# Designing a minibinder against a Novipirellula thiol:disulfide interchange protein

The target is a thiol:disulfide interchange protein from Novipirellula, and the sequence used may be only one domain of it.

Target sequence: MSHVDKLKTSIVLLLVIFACQFQSASAQDVQWTHSPEQAVQWANQSKRMIIVSVGASWCHYCKKMDRDVWRNPTVARAIASEYVPLKLTDDQHRNLIKSMQISGYPATLIFTPDRRLVARMDGYVAPEKVLQTMQTLRVSIPPAPQVSRRVNPRL

Starting binder, 67 residues: MEWEKLSKDDAEVVLFMGVPPDLARNYTVLKFPIGDGRYIAYVRNDDEEAYYEYEIKNGEVYERRLD

Predicted starting complex, target first:
């Protein structure tokens, strides 16, 4: 084994260790994006679903969900591995929130990568319910409506 | 149908939901990419269906209805 091969092996091992440590640290809490456009780009690239937390700074139960659900290490790890986490707030994303027909805060929504709504949880929900919903979608995503045949012949 | 540039508020919704707010609220939406920042949105409910084309260019959104 040459000097160069030993050095290359050591460098690769160090990069792997560094990458693993960085990912582990980021999995402690949900690493929210606050940009709907960034969330769309990430979902398109990764083919991951988008989990959306909707709230407001004045919302007491939103703060309770933040503590109980979004800072729960099991929830954060599950989201980090399989979802794009998007946080929307009333003061920054009012138009988008209105388009989602949310009746109050907090609300939790899950979209497919192509932004089809597949789960809606209104109000405070416990971390176990969020995990159960995520697991259900992992093994069974509702099918898209059958429309490709209608579009193809005339377009 | 002619291209219309959407308002900033409607464009913001289209960039995530794929269609403007009233369509997103009232219809099932399917999207079919056709390249170069363009897609066709098929929208339907129990009573009606329609086809729209969207073009996204530099954060601006253009819409036209197809027949």

Every structure and every binding outcome below was computed from predicted models; nothing was measured in a lab.

## V13M + M17Q + A24L + L66R

The first design made four edits to the starting binder, its parent. In the parent, V13 and M17 sat on the binder's first helix. V13 packed against the target's N95 and S99, while M17 lay against L96, M100 and F111. A24, in the loop after the helix, only grazed S99, and L66, near the tail, had no steady contact.

The complex formed by the target and this design was predicted to be much looser than the parent's, so the starting binder remained the parent. The model no longer placed the binder with any confidence, so there are no new contacts to read. One plausible contributor is M17Q, which put a polar amide where a greasy side chain had faced other greasy ones, but four edits came together and none can be singled out.

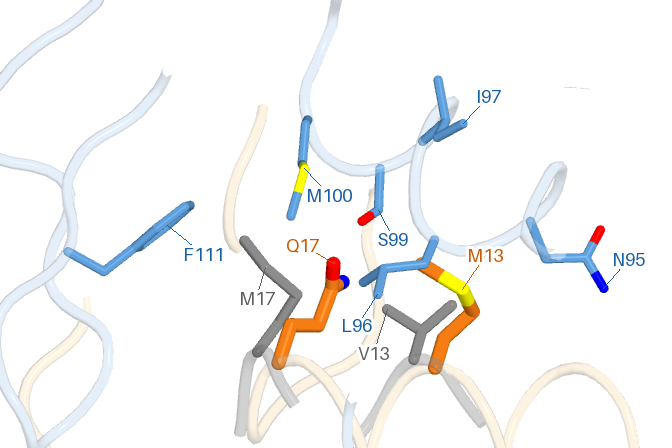
Close-up of V13M and M17Q, laid onto the parent's pose, with target residues N95, L96, I97, S99, M100 and F111; the old side chains are gray, the new ones orange and the target's residues blue. Only one of the repeated predictions is pictured each time, with dashes for its possible hydrogen bonds; the text follows the consensus of the predictions, so the two can differ.

## R25M + R44A

R25, in the loop after helix 1, packed on the target's S99 and Q101. R44, on the second strand, had no steady contact.

Swapping in both edits was predicted to leave the binder a stronger binder of the target, and this design became the new parent. M25 packed on M100 and Q101, and A44 still touched nothing steadily. The pose shifted too: the binder's N26 gained a hydrogen bond to Q101, while L30 lost its packing on P145. Methionine is flexible and nonpolar, so it probably suits M100 better than a charged arginine does, though R44A may have contributed.

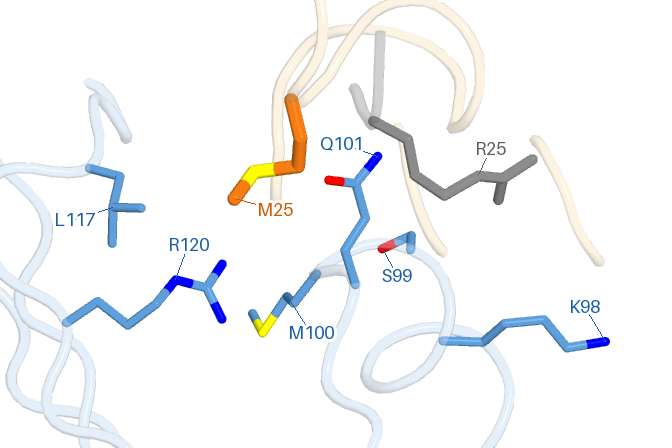
Close-up of R25M, with target residues K98, S99, M100, Q101, L117 and R120.

## D9F + M25N

D9, near the start of helix 1, packed on the target's N95 and made a hydrogen bond to it through its own backbone. M25 was the loop methionine just gained, resting on M100 and Q101.

With D9F and M25N in place, the binder was predicted to underperform the parent, so neither edit was kept. F9 packed on N95 and K98 but lost the hydrogen bond. N25 hydrogen-bonded to the backbone of S99 and gave up both of methionine's packing partners. Elsewhere, M17 lost M100 and N26 lost Q101. Asparagine is shorter and more polar than methionine, which may explain part of the loss; the share due to D9F is unknown.

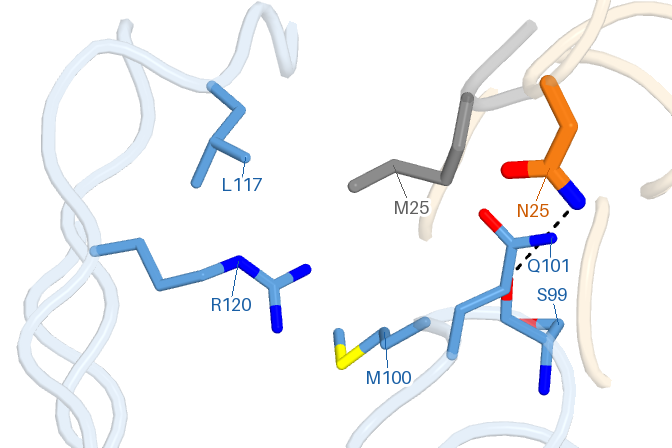
Close-up of M25N, with target residues S99, M100, Q101, L117 and R120.

## L15I + M25Q

L15, on helix 1, packed on the target's E37. M25 again started from its contacts with M100 and Q101.

This pair, compared with the parent, was predicted to preserve affinity for the target, and the parent stayed. I15 kept the contact with E37. Q25 packed on S99 and made a hydrogen bond to Q101 through its backbone. T28 gained packing on V147, but E12 lost its hydrogen bond to N95 and M17 lost F111. Glutamine is about as long as methionine, so it may still reach this surface despite its polarity.

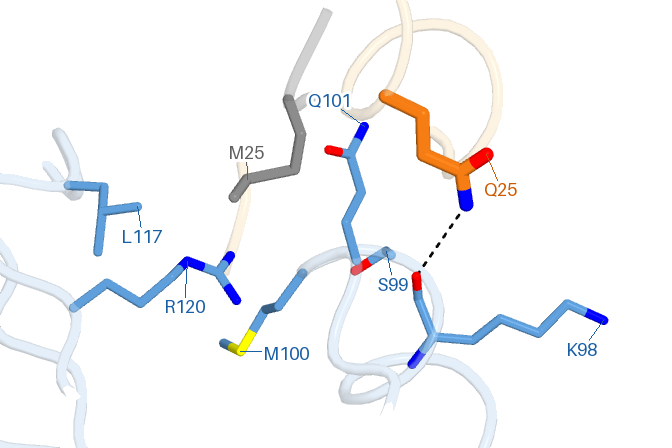
Close-up of M25Q, with target residues K98, S99, M100, Q101, L117 and R120.

## M17F + L30E

M17 lay against the target's L96, M100 and F111. L30, on the first strand, only skimmed A144 and V147.

For M17F + L30E against the target, the prediction was a gain in affinity, and both edits were carried forward. F17 packed on the same three residues as the methionine had, and E30 made no steady contact. In the shifted pose, E12 newly packed on H93 and L96, while M25 lost M100. A bulky aromatic ring may fill this greasy patch more fully than methionine, but the pair doesn't show which edit mattered.

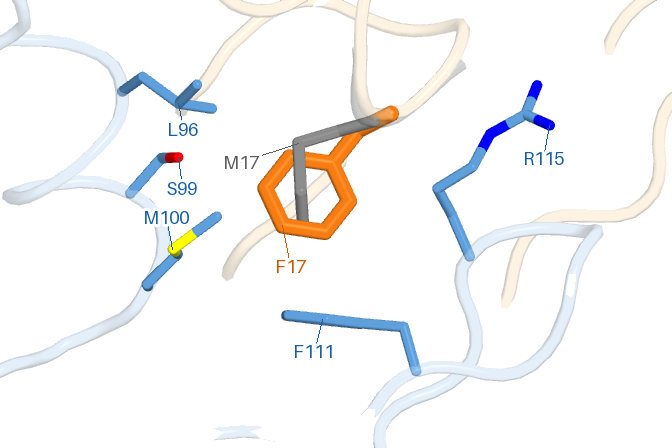
Close-up of M17F, with target residues L96, S99, M100, F111 and R115.

## F17M + E30Q

This design revisited the same two positions. F17 packed on L96, M100 and F111, and E30 had no steady contact.

It was predicted to bind more weakly than the parent, so F17 and E30 stayed. M17 touched the same three residues, and Q30 packed on V147, yet E12 lost its contacts with H93 and L96. The result fits the idea that the larger phenylalanine serves this patch better, although the change at position 30 again came along with it.

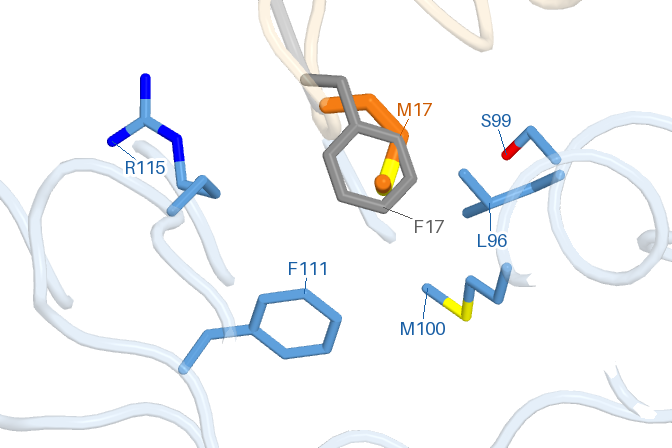
Close-up of F17M, with target residues L96, S99, M100, F111 and R115.

## E55R

E55, on the third strand, had no steady contact with the target. This was a single edit, so its effect can be read directly.

The complex formed by the target and the binder bearing E55R was predicted to be looser than the parent's, and the edit was dropped. R55 touched nothing steadily either. Two hydrogen bonds disappeared elsewhere: D9 to N95, and K31 to the backbone of D114. The contacts don't say how a distant residue caused this; reversing a charge on a binder that faces several target arginines is one possible reason.

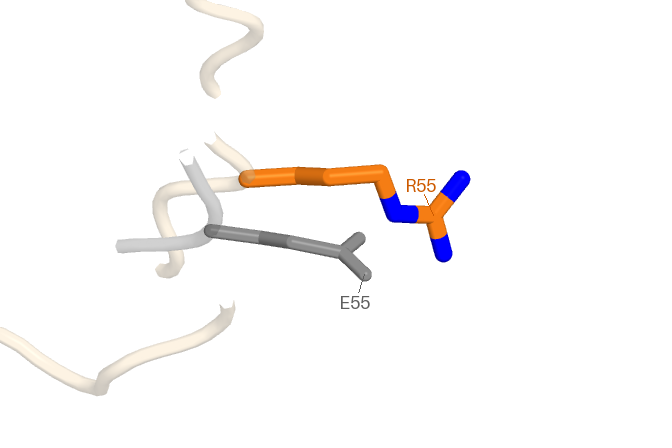
Close-up of E55R; no target residue is close enough to be drawn.

## V13Y + T28W

V13, on helix 1, packed on the target's S99. T28, on the first strand, brushed V147.

Swapping in these two larger aromatics was predicted to leave a much weaker binder of the target, and the parent stayed. The model gave no trustworthy placement, so the new side chains have no contacts to describe. Crowding is a reasonable suspicion, since both edits added considerable bulk, but the pair can't say which one did the harm.

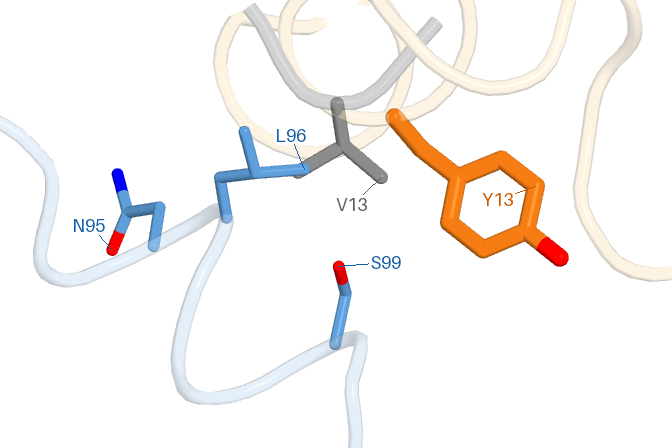
Close-up of V13Y, with target residues N95, L96 and S99.

## V13Y + R64M

Here V13Y came with a different partner. V13 still packed on S99, and R64, on the fourth strand, had no steady contact.

With these edits in place, the binder was predicted to fall far short of the parent, and neither was kept. Once more the model couldn't settle on a pose. V13Y is common to this design and the previous one, which makes it the likelier culprit: tyrosine is probably too large for the space that valine occupies. It was never tried alone, so some doubt remains.

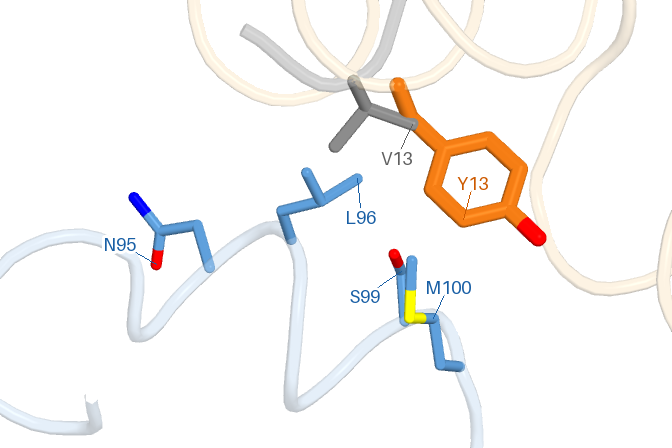
Close-up of V13Y, with target residues N95, L96, S99 and M100.

## E12L + E53V

E12, on helix 1, packed on the target's H93 and L96. E53, on the third strand, had no steady contact.

Compared with the parent, this design was predicted to preserve affinity for the target, and the parent stayed. L12 packed on P36 instead, and V53 touched nothing steadily. D9 and D10 gained hydrogen bonds to N95, while K31 lost its bond to the backbone of D114. Position 12 may tolerate both kinds of side chain because it has polar and nonpolar neighbors within reach.

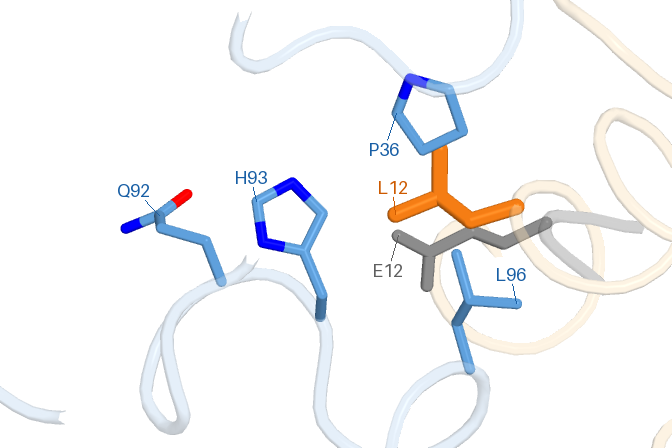
Close-up of E12L, with target residues P36, Q92, H93 and L96.

## L23Y

L23 sat in the loop after helix 1, without a steady contact to the target. It was edited alone.

The prediction for L23Y against the target was a gain in affinity, and it was carried forward. Y23 made no steady contact either. The pose shifted, though: D10 gained a hydrogen bond to N95, and E12 gained packing on P36 and a hydrogen bond to H93, while D9 and K31 each lost a hydrogen bond. The edit itself gets the credit, but its direct contacts don't explain why; an indirect effect on how the helix sits is only a guess.

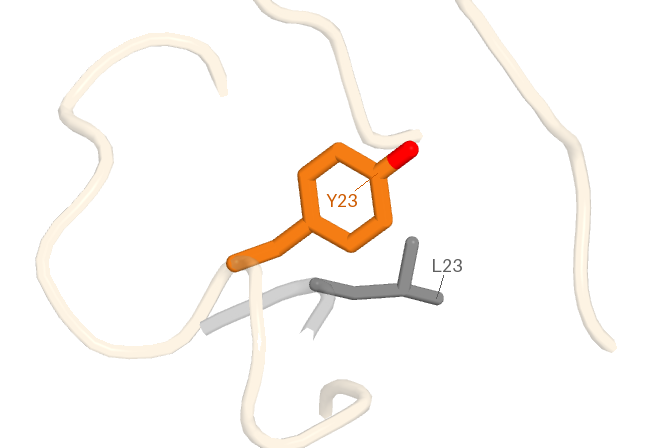
Close-up of L23Y; no target residue is close enough to be drawn.

## E2A + D9E

E2, near the binder's start, had no steady contact. D9 packed on the target's N95.

This design was predicted to bind as strongly as the parent, which stayed in place. A2 touched nothing steadily, and E9 packed on N95 just as the aspartate had. Glutamate keeps the same negative charge with a slightly longer side chain, so little change is unsurprising.

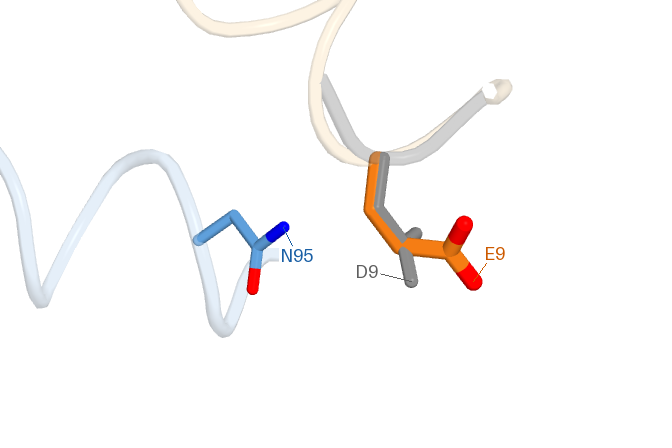
Close-up of D9E, with target residue N95.

## D9E + L15Q + P20T + F32E

D9E returned with three other edits. D9 packed on N95, L15 packed on E37, and P20, in the loop after helix 1, had no steady contact. F32, on the first strand, packed on the target's V151 and P153.

The complex with all four edits was predicted to be tighter than the parent's, and all four were carried forward. E9 kept N95, Q15 only grazed E37 and V40, and T20 touched nothing steadily. E32 came loosely near N152 and R154. E12 gained hydrogen bonds to N95 and to the backbone of L96. A negative charge near R154 may help, but the gain belongs to the group.

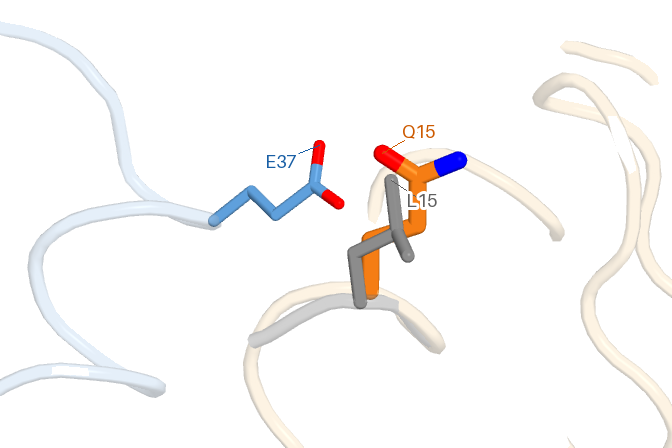
Close-up of L15Q, with target residue E37.

## I34L

I34, on the first strand, packed on the target's R154. It was the only residue changed.

Swapping in I34L was predicted to leave the binder an equally good binder of the target, so the parent stayed. L34 lost steady contact with R154. The two side chains are similar in size and greasiness, and this contact seems to contribute little.

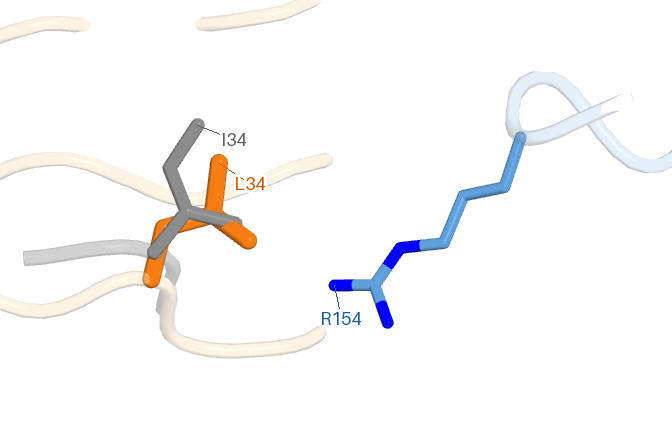
Close-up of I34L, with target residue R154.

## Q15E + Y42E

Q15, on helix 1, grazed E37 and V40. Y42, on the second strand, packed on the target's V147 and R150.

With both edits in place, the binder was predicted to underperform the parent, and neither was kept. E15 sat near E37, which carries the same charge. E42 formed a salt bridge with R150 but lost V147, and T28 and I40 lost contacts nearby. The new charge pairing apparently didn't make up for the lost aromatic packing and the repulsion at E37, though the two edits can't be separated.

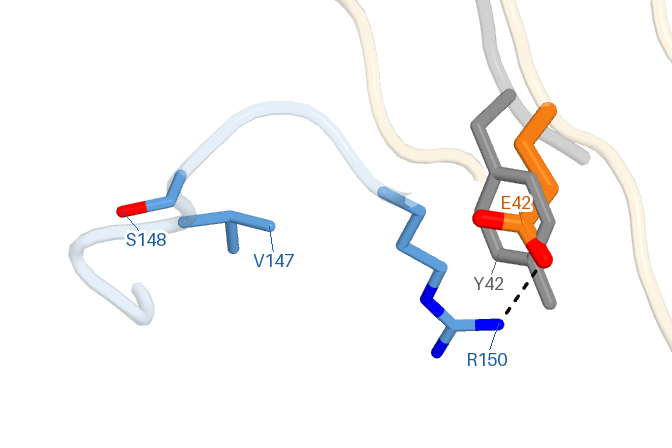
Close-up of Y42E, with target residues V147, S148 and R150.

## D22E + Y52F

D22, in the loop after helix 1, and Y52, on the third strand, both lacked steady contacts with the target.

Compared with the parent, this design was predicted to preserve affinity for the target, and the parent stayed. E22 and F52 made no steady contacts either, and T28 lost its hydrogen bond to the backbone of P145. Both swaps were mild, one keeping the charge and the other the ring, which fits the small effect.

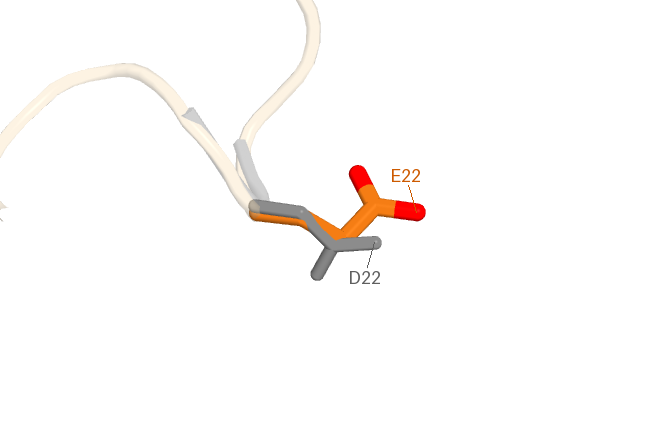
Close-up of D22E; no target residue is close enough to be drawn.

## F16D

F16, on helix 1, packed on the target's P36, V40, I50, L86, L96, M100, F111 and R115, and its backbone hydrogen-bonded to R115. This edit was made alone.

The prediction for F16D against the target was a large loss in affinity, and the parent stayed. No reliable pose remained. A small, charged aspartate is a poor replacement for a large aromatic ring surrounded mostly by greasy side chains, which probably accounts for the result.

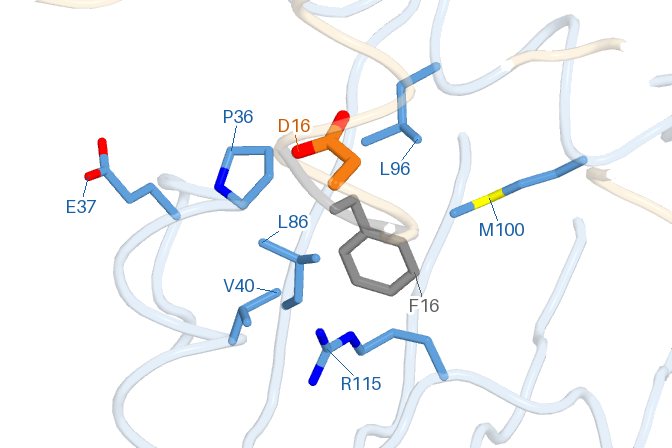
Close-up of F16D, laid onto the parent's pose, with target residues P36, E37, V40, L86, L96, M100 and R115.

## The best design

The best design was the one that added D9E + L15Q + P20T + F32E. It also carries R25M, R44A, M17F, L30E and L23Y, and was predicted to bind far more strongly than the starting binder.

Best binder: MEWEKLSKEDAEVVQFFGVTPDYAMNYTVEKEPIGDGRYIAYVANDDEEAYYEYEIKNGEVYERRLD

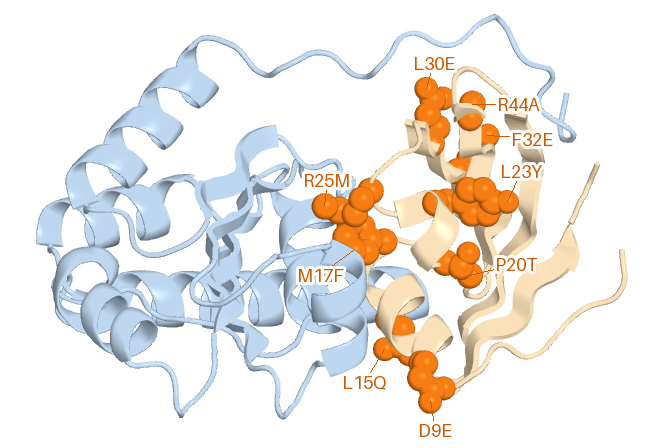
The whole complex, with the target in pale blue, the binder in pale orange and the side chains that differ from the start as orange spheres.

## What this target wants from a binder

The predictions favor a greasy, aromatic face on helix 1. F16 is the clearest case: it fills a pocket lined by P36, V40, I50, L86, L96, M100 and F111, and replacing it with an acid was the most damaging single edit. Beside it, position 17 favors phenylalanine over methionine against L96, M100 and F111, though its partner edits at position 30 leave some doubt. Position 13, next to S99, seems to want a small side chain like valine, since every design with a larger one there fared far worse.

Around that core, the predictions favor acids at the start of the helix, where E9 and E12 meet N95, although leucine at 12 did equally well alongside E53V. Position 25 favors a long, uncharged side chain: methionine or glutamine appeared to serve better than arginine or the shorter asparagine, always with other edits present.

On the strands, Y42 is worth keeping for its packing on V147 and R150. Acids at 30 and 32 suit a region rich in arginine, and in the best design E30 forms a salt bridge with R150, but both arrived in groups. What to avoid is a charge in the greasy pocket, bulk at position 13, an acid facing E37 and a positive charge at position 55. L23Y is a reminder that a residue without direct contacts can still shift the prediction.